The target was a phosphotransferase system HPr family protein from Desulfobacteraceae.

Target sequence: MTINLDFQYSVFRQTTVVNALGMHARPAAVIAGMAQDAGGNIWLSDGKSIVDAASIIEMISLCAVTGTKVSIFAEKEEDSALADKIKNFFDVGFGENENK

Starting minibinder sequence: MSEVQQYAAAMLGVVEKIEKDPNLTENGKLLVKAMKHLFGFVAKNGATKGSYQAVLDEVELYEELYYKYLGGSSAELARLFKSFKELLKRKIAQ

Here is the predicted structure of the unmutated complex.
Amino acid sequence: MTINLDFQYSVFRQTTVVNALGMHARPAAVIAGMAQDAGGNIWLSDGKSIVDAASIIEMISLCAVTGTKVSIFAEKEEDSALADKIKNFFDVGFGENENK
Amino acid sequence: MSEVQQYAAAMLGVVEKIEKDPNLTENGKLLVKAMKHLFGFVAKNGATKGSYQAVLDEVELYEELYYKYLGGSSAELARLFKSFKELLKRKIAQ
Repeated sequence: MTINLDFQYSVFRQTTVVNALGMHARPAAVIAGMAQDAGGNIWLSDGKSIVDAASIIEMISLCAVTGTKVSIFAEKEEDSALADKIKNFFDVGFGENENK
Repeated sequence: MSEVQQYAAAMLGVVEKIEKDPNLTENGKLLVKAMKHLFGFVAKNGATKGSYQAVLDEVELYEELYYKYLGGSSAELARLFKSFKELLKRKIAQ
């Protein structure tokens, strides 16, 4: 099921969940902290839901598992570096390397 | 099933009972969804020694959110949070 995008954004990035546990409370809290410092709104989507990245409760409800493609939307162009920072956090698996 | 898996499964069962409460707030519903995902994952996959601290950190954060968004309404879940944290601390210490 595809979510209809009815908000306006200036910045778009895409990433994939790569850590074994997926999106959970620790990475959600980190991203929420980043997004609360943004100039405008930051949204994330798994293609089924759209969540406010500044809301930890919405972020954890996304329940994105390993392999989920995630879109990052920033309302304002001034937040492009922040969107890149969020994308990089996803790309490195939230710093959770399970290789043992 | 390992002890960690057994505790996660017990927590999942209680969360599934809470899910049936018709008076849940929207944030309560979101928290229930997130808890089902975490405890379901741990019940299915367990944890390794390298991940016990990460699971403990998650359990502590979800416990905080549980009191904030569900008001600590389930004595059974509160007891399970306490017991699961104690188990995880023992596993970390081994």

All structures and binding outcomes described here were computational predictions, and none was measured.

The first variant changed L to E at position 31 of the binder, and its predicted affinity was lower than that of the starting design. L31, in helix 2, had packed against target I57, whereas the complex with glutamate could not be modelled reliably. A charged group was probably a poor partner for this hydrophobic side chain. The starting design remained the current lead.

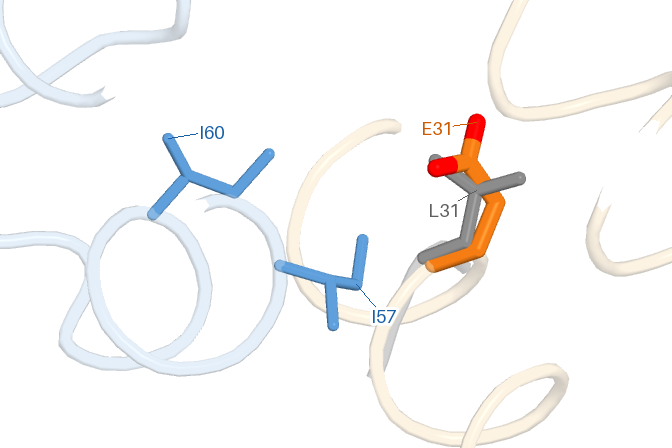
L to E at binder position 31 is shown with target I57 and I60, with the old side chain in gray, the new one in orange and target residues in blue. Here and below, any dashes link polar atoms that lie close in one sampled model; the text follows the consensus of the predictions, so the two can differ.

Changing A to Y at position 34, also in helix 2, was predicted to diminish binding. The alanine methyl group had rested against target I60, and with tyrosine no dependable binding arrangement emerged. The likely explanation was that the two helices approached too closely here to admit an aromatic ring. Alanine was retained.

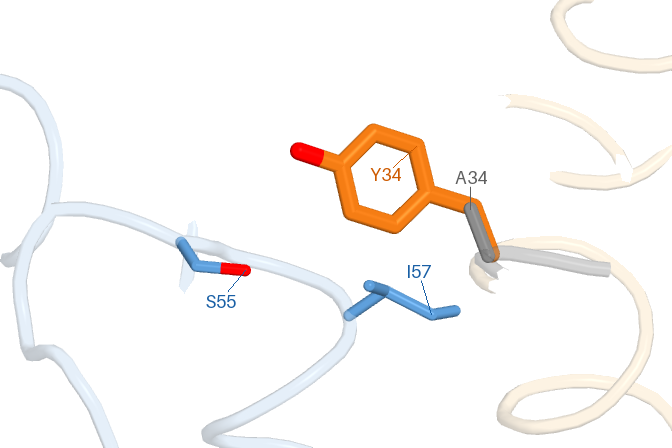
A to Y at binder position 34 is shown with target S55 and I57, with the old binder superimposed on the new pose.

A variant with Y to W at position 69, in helix 3, was inferior by the score to the current lead. Y69 had joined binder N27, L30 and L31 around target I57. With tryptophan, the placement of the binder became uncertain, so new contacts could not be assigned. The larger ring may have fitted poorly into this cluster, and the change was dropped.

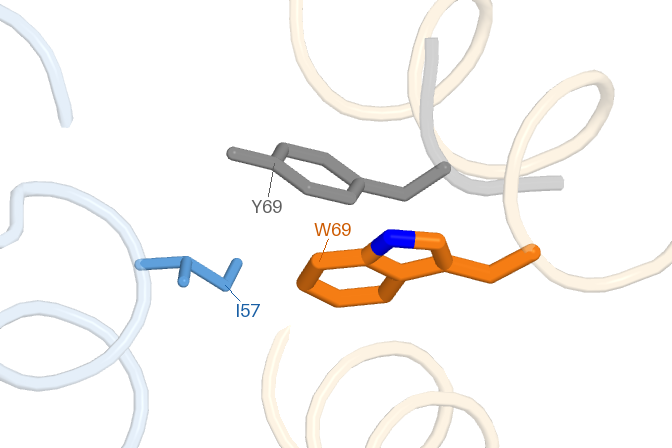
Y to W at binder position 69 is shown with target I57.

Predicted affinity was about the same after a change of L to F at position 30, in helix 2. Phenylalanine lay against target I57, E58 and S61, just as leucine had, which suggested room for a larger group. Elsewhere, binder L38 lost contact with target L21, and binder F41 with target A20 and L21, at no evident net cost. The current lead kept its leucine.

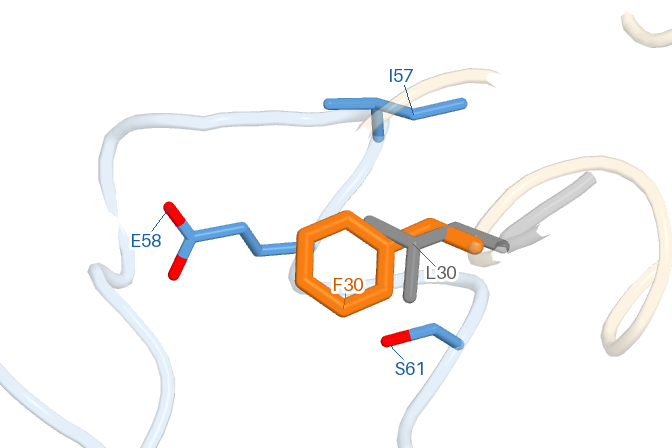
L to F at binder position 30 appears alongside target I57, E58 and S61.

S to T at position 51, in helix 3, left predicted binding essentially unchanged. Serine had only grazed target E98, and threonine made no consistent contact, so the added methyl group apparently found nothing to rest against. Binder L65 gained a contact with target I56, while binder L38 lost its contact with target L21. The change was not adopted.

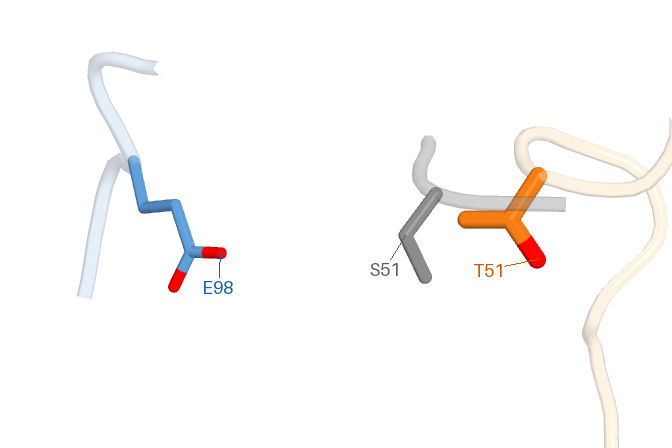
S to T at binder position 51 is drawn with target E98.

With E to D at position 58, in binder helix 3, predicted affinity was far higher. Both acidic residues hydrogen-bonded to target H24, packed against H24 and A25, and formed hydrogen bonds to the backbone of A25 and R26. Those backbone groups lay at the start of a target helix, where exposed amides generally suit a carboxylate. Aspartate, shorter by one methylene, may have held this arrangement with less strain or less loss of flexibility. The contacts alone did not explain the gain, particularly as binder L31, L38 and F41 lost packing against target I57, L21 and A20, respectively. This variant became the current lead.

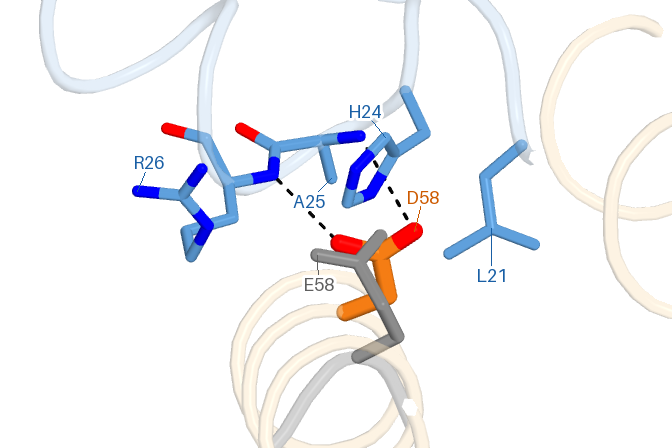
E to D at binder position 58 is shown with target L21, H24, A25 and R26.

L to R at position 38, in helix 2, was predicted to boost binding. Leucine had made only marginal contact with target L21 in the current lead, whereas arginine packed against target H24. Its length and polar tip plausibly suited this target loop better. Contacts also formed between binder L31 and target I57 and between binder S51 and target L21. In exchange, binder N27 and F41 lost contact with target I57 and L21, respectively, and binder D58 lost its hydrogen bond to target H24. R38 was carried forward with D58.

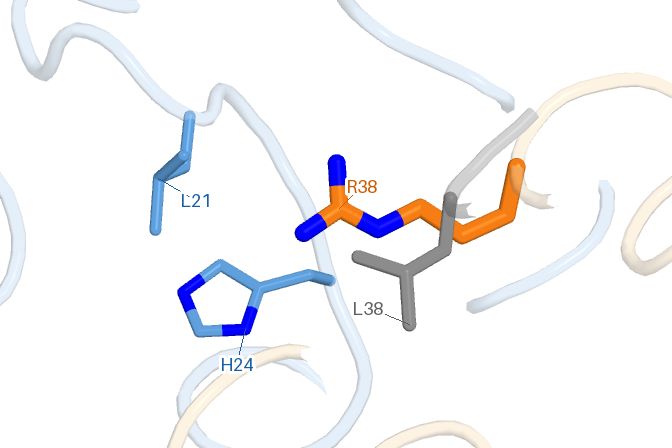
L to R at binder position 38 appears with target L21 and H24.

Predicted binding was far weaker when L was changed to V at position 61, in binder helix 3. Leucine had spanned target A25 and I56, but the shorter valine reached only A25. Binder S51 also lost contact with target L21, and the return of the binder N27, F41 and D58 interactions lost in the preceding variant did not compensate. Hydrophobic reach toward target I56 therefore appeared important, although the lower helix propensity of valine may also have contributed. Leucine was kept.

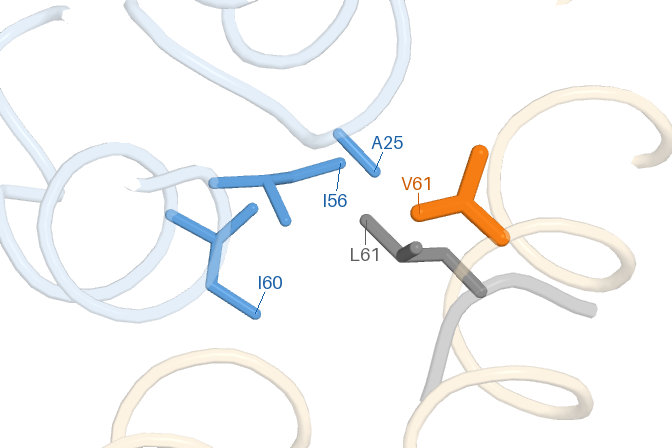
L to V at binder position 61 is shown with target A25, I56 and I60.

The variant carrying K to E at position 33, in helix 2, had much lower predicted affinity. Lysine had donated a hydrogen bond to the backbone of target S61 and packed against S61 and C63, while glutamate merely brushed C63. An amino group suits the free carbonyls at the end of a helix, and a carboxylate cannot donate such a bond, which probably accounted for the loss. The current lead retained K33.

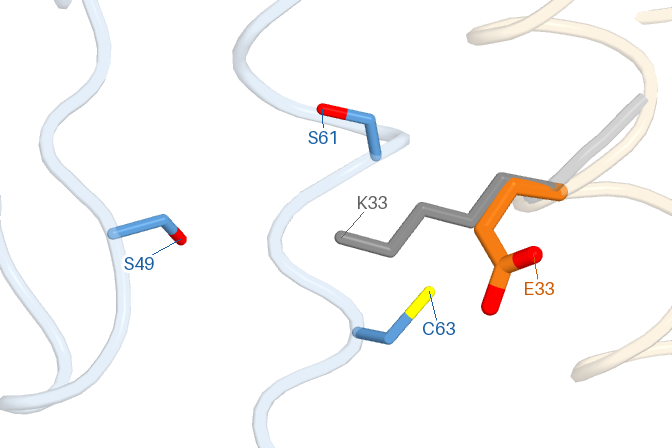
K to E at binder position 33 is drawn with target S49, S61 and C63.

Changing L to K at position 30 made no appreciable difference by the score. Lysine preserved the packing against target I57, E58 and S61, presumably through its aliphatic stem, and added a salt bridge to target E58. Binder N27 regained target I57, and binder S51 lost target L21. The salt bridge may have done little more than repay the cost of taking water from the two charges. The change was not carried forward.

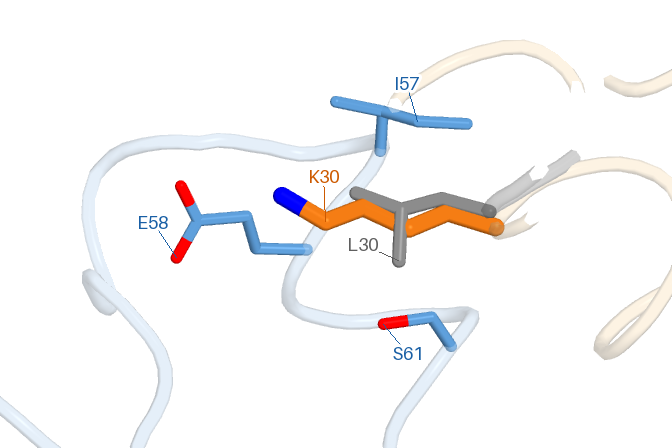
L to K at binder position 30 is shown with target I57, E58 and S61.

R to N at position 38 gave weaker predicted binding than the current lead. Arginine had packed against target H24, which asparagine scarcely reached. Binder K33, S51 and Y62 lost packing against target S61, L21 and I60, respectively, although binder N27, F41 and D57 gained it against target I57, L21 and R26. Polarity without length seemed insufficient at this position, and arginine stayed.

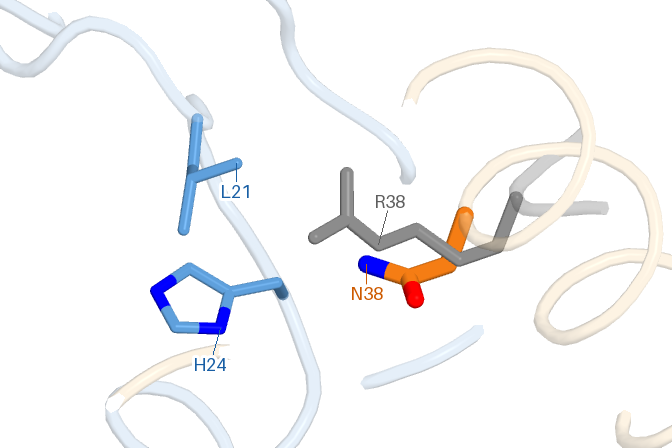
R to N at binder position 38 appears alongside target L21 and H24.

A variant with S to Q at position 51 was superior by the score. Glutamine packed against target L21, as serine had in the current lead, and the new interactions arose elsewhere. Binder R38 formed hydrogen bonds to the backbone of target L21 and M23, and binder N27 regained contact with target I57. The longer side chain may thus have acted indirectly, settling the target loop where arginine could engage its carbonyls. This variant, containing R38, Q51 and D58, became the current lead.

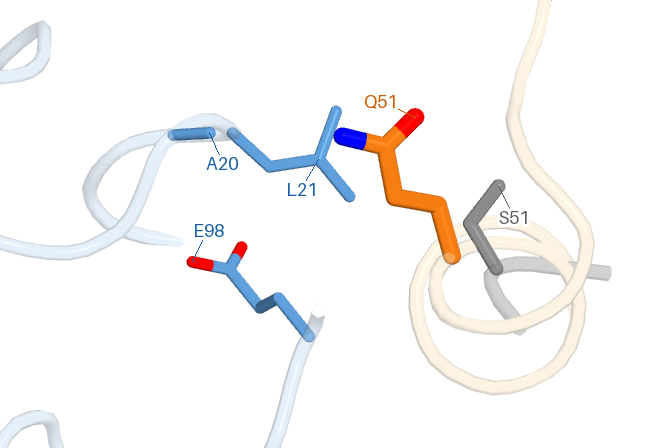
S to Q at binder position 51 is shown with target A20, L21 and E98.

When Y to W at position 69 was tested in this background, predicted affinity was lower. Tryptophan maintained the contact that tyrosine had made with target I57, but binder N27, L30 and L61 lost their respective contacts with target I57, E58 and I56. As in the earlier test, the result was consistent with a bulky indole disturbing the surrounding packing. Y69 was retained.

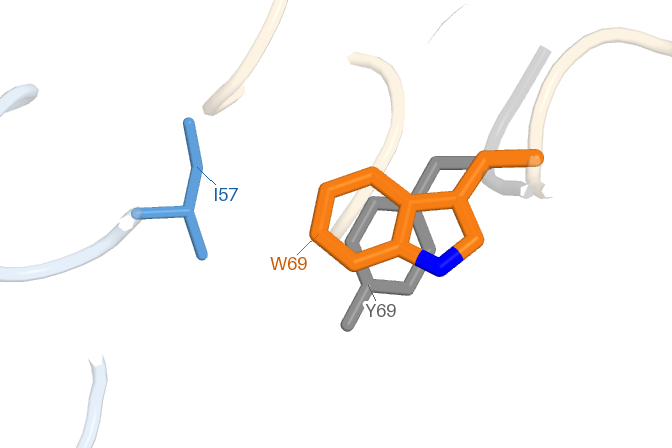
Y to W at binder position 69 is drawn with target I57.

A to Q at position 54, in helix 3, was predicted to have little effect on binding. Alanine had packed against target H24. Glutamine kept that contact, extended to target L21 and hydrogen-bonded to target E96. The extra interactions brought no clear benefit, possibly because ordering a flexible polar side chain offset them, and the current lead was unchanged.

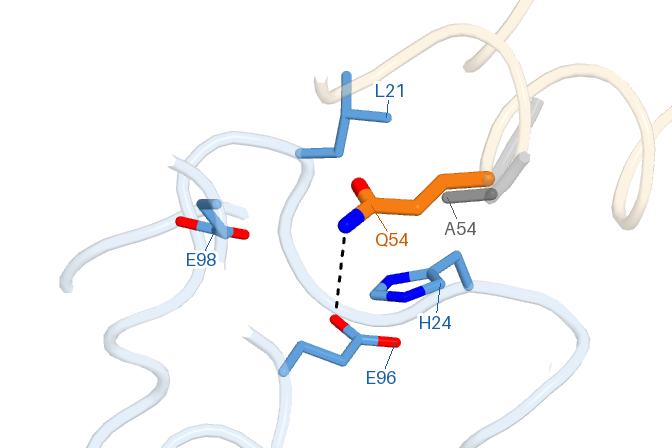
A to Q at binder position 54 is shown with target L21, H24, E96 and E98.

Repeating L to F at position 30 produced a variant comparable by the score to the current lead. Either side chain packed against target I57, E58 and S61. Binder K33 gained a hydrogen bond to target S49, and binder L65 a contact with target I57, without an appreciable shift in predicted affinity. The ring again appeared to be accommodated without advantage, and it was not adopted.

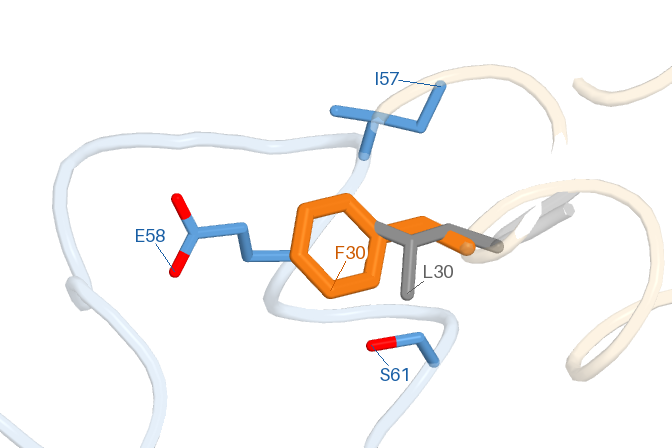
L to F at binder position 30 appears with target I57, E58 and S61.

Predicted binding stayed about level with T to K at position 48, in the binder loop preceding helix 3. Threonine had lightly touched target E98, and lysine formed no lasting target contact despite its complementary charge. It probably remained mobile in solvent. Binder R38 lost its hydrogen bond to the backbone of target M23, suggesting that this bond was not essential by itself. Threonine was kept.

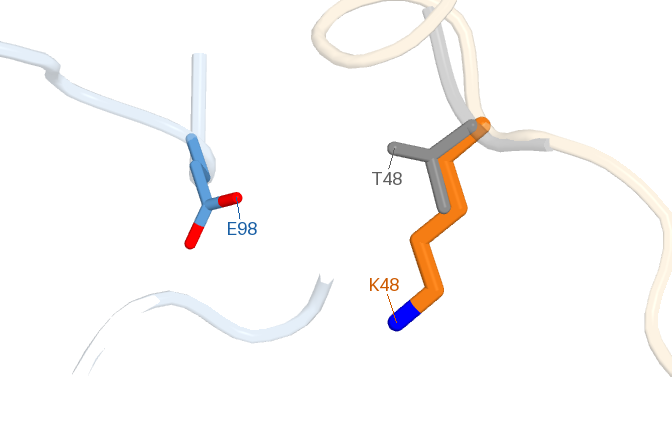
T to K at binder position 48 is shown with target E98.

Changing R to P at position 38 was predicted to diminish binding sharply. Arginine had packed against target L21 and hydrogen-bonded to the backbone of L21 and M23, whereas proline only packed against target H24. Binder H37 took over the bonds to both residues and gained contact with target V65, but binder L30, L31 and L61 lost contact with target E58, I57 and I60, respectively. Because proline lacks a backbone amide hydrogen, it probably distorted helix 2 in addition to removing the long side chain. The change was rejected.

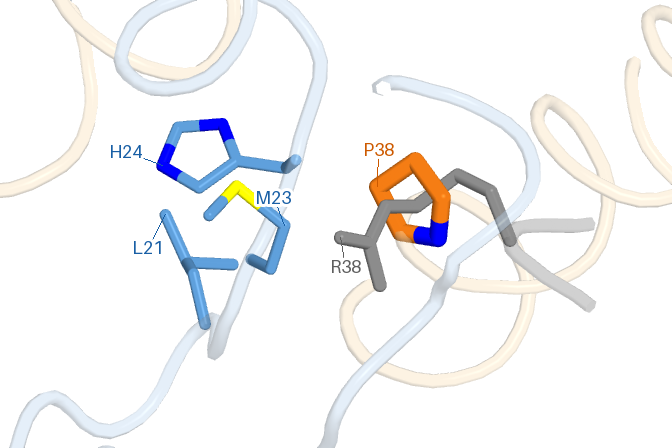
R to P at binder position 38 is drawn with target L21, M23 and H24.

With L to M at position 30, predicted affinity was similar to that of the current lead. Methionine reproduced the leucine contacts with target I57, E58 and S61, although binder N27 and L31 no longer packed against I57. Like phenylalanine and lysine, it seemed to supply enough nonpolar surface for this site. Leucine remained in place.

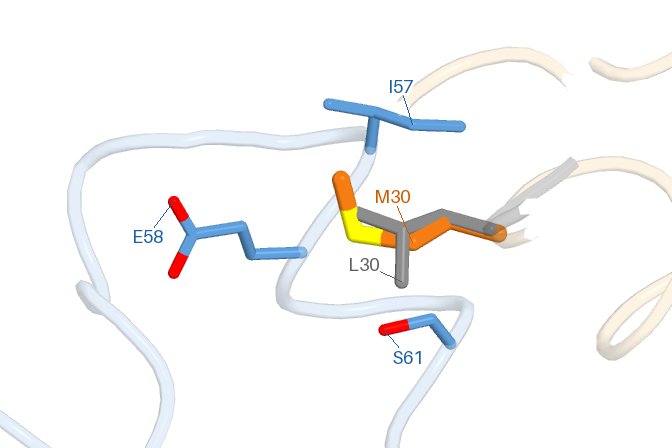
L to M at binder position 30 is shown with target I57, E58 and S61.

The best design overall combined E to D at position 58, L to R at position 38 and S to Q at position 51. Its predicted binding was far stronger than that of the starting design, and its interface was modelled with confidence.

Final sequence: MSEVQQYAAAMLGVVEKIEKDPNLTENGKLLVKAMKHRFGFVAKNGATKGQYQAVLDDVELYEELYYKYLGGSSAELARLFKSFKELLKRKIAQ

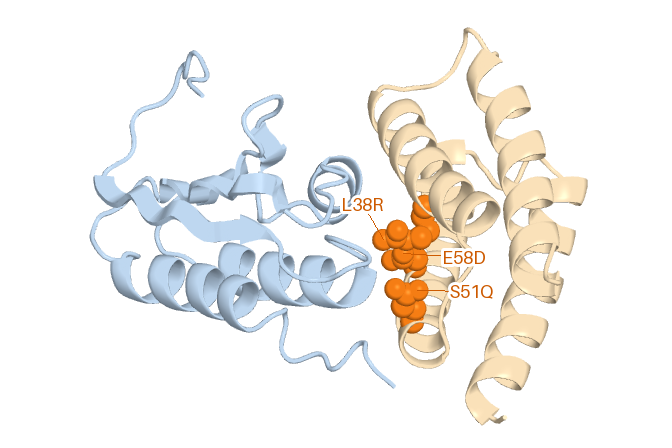
The whole final complex is shown with the target in pale blue, the binder in pale orange and the side chains that differ from the start as orange spheres.

Taken together, the predictions favored a binder with closely fitted, largely nonpolar packing on the target helix bearing I56, I57 and I60. On the binder, this meant a hydrophobic residue at position 31, a small one at 34, the reach of leucine at 61, and tyrosine rather than tryptophan at 69, although only one alternative was tested at each. Binder N27, H37, F41, G50 and Y62 also contacted the target in the final model but were never varied. Position 30 was permissive, accepting leucine, phenylalanine, methionine or lysine about equally.

Around that patch, the predictions favored polar side chains able to engage the target backbone: binder K33 at target S61, the short carboxylate of binder D58 at target A25, and the long binder R38 at target L21 and M23, apparently supported by glutamine at position 51. They disfavored glutamate at binder positions 31 and 33, added bulk at 34 and 69, shorter side chains at 38 and 61, and proline at 38 within helix 2. Side chains that could pair with the target's glutamates, whether lysine at binder position 30 or 48 or glutamine at 54, offered no clear gain in predicted affinity.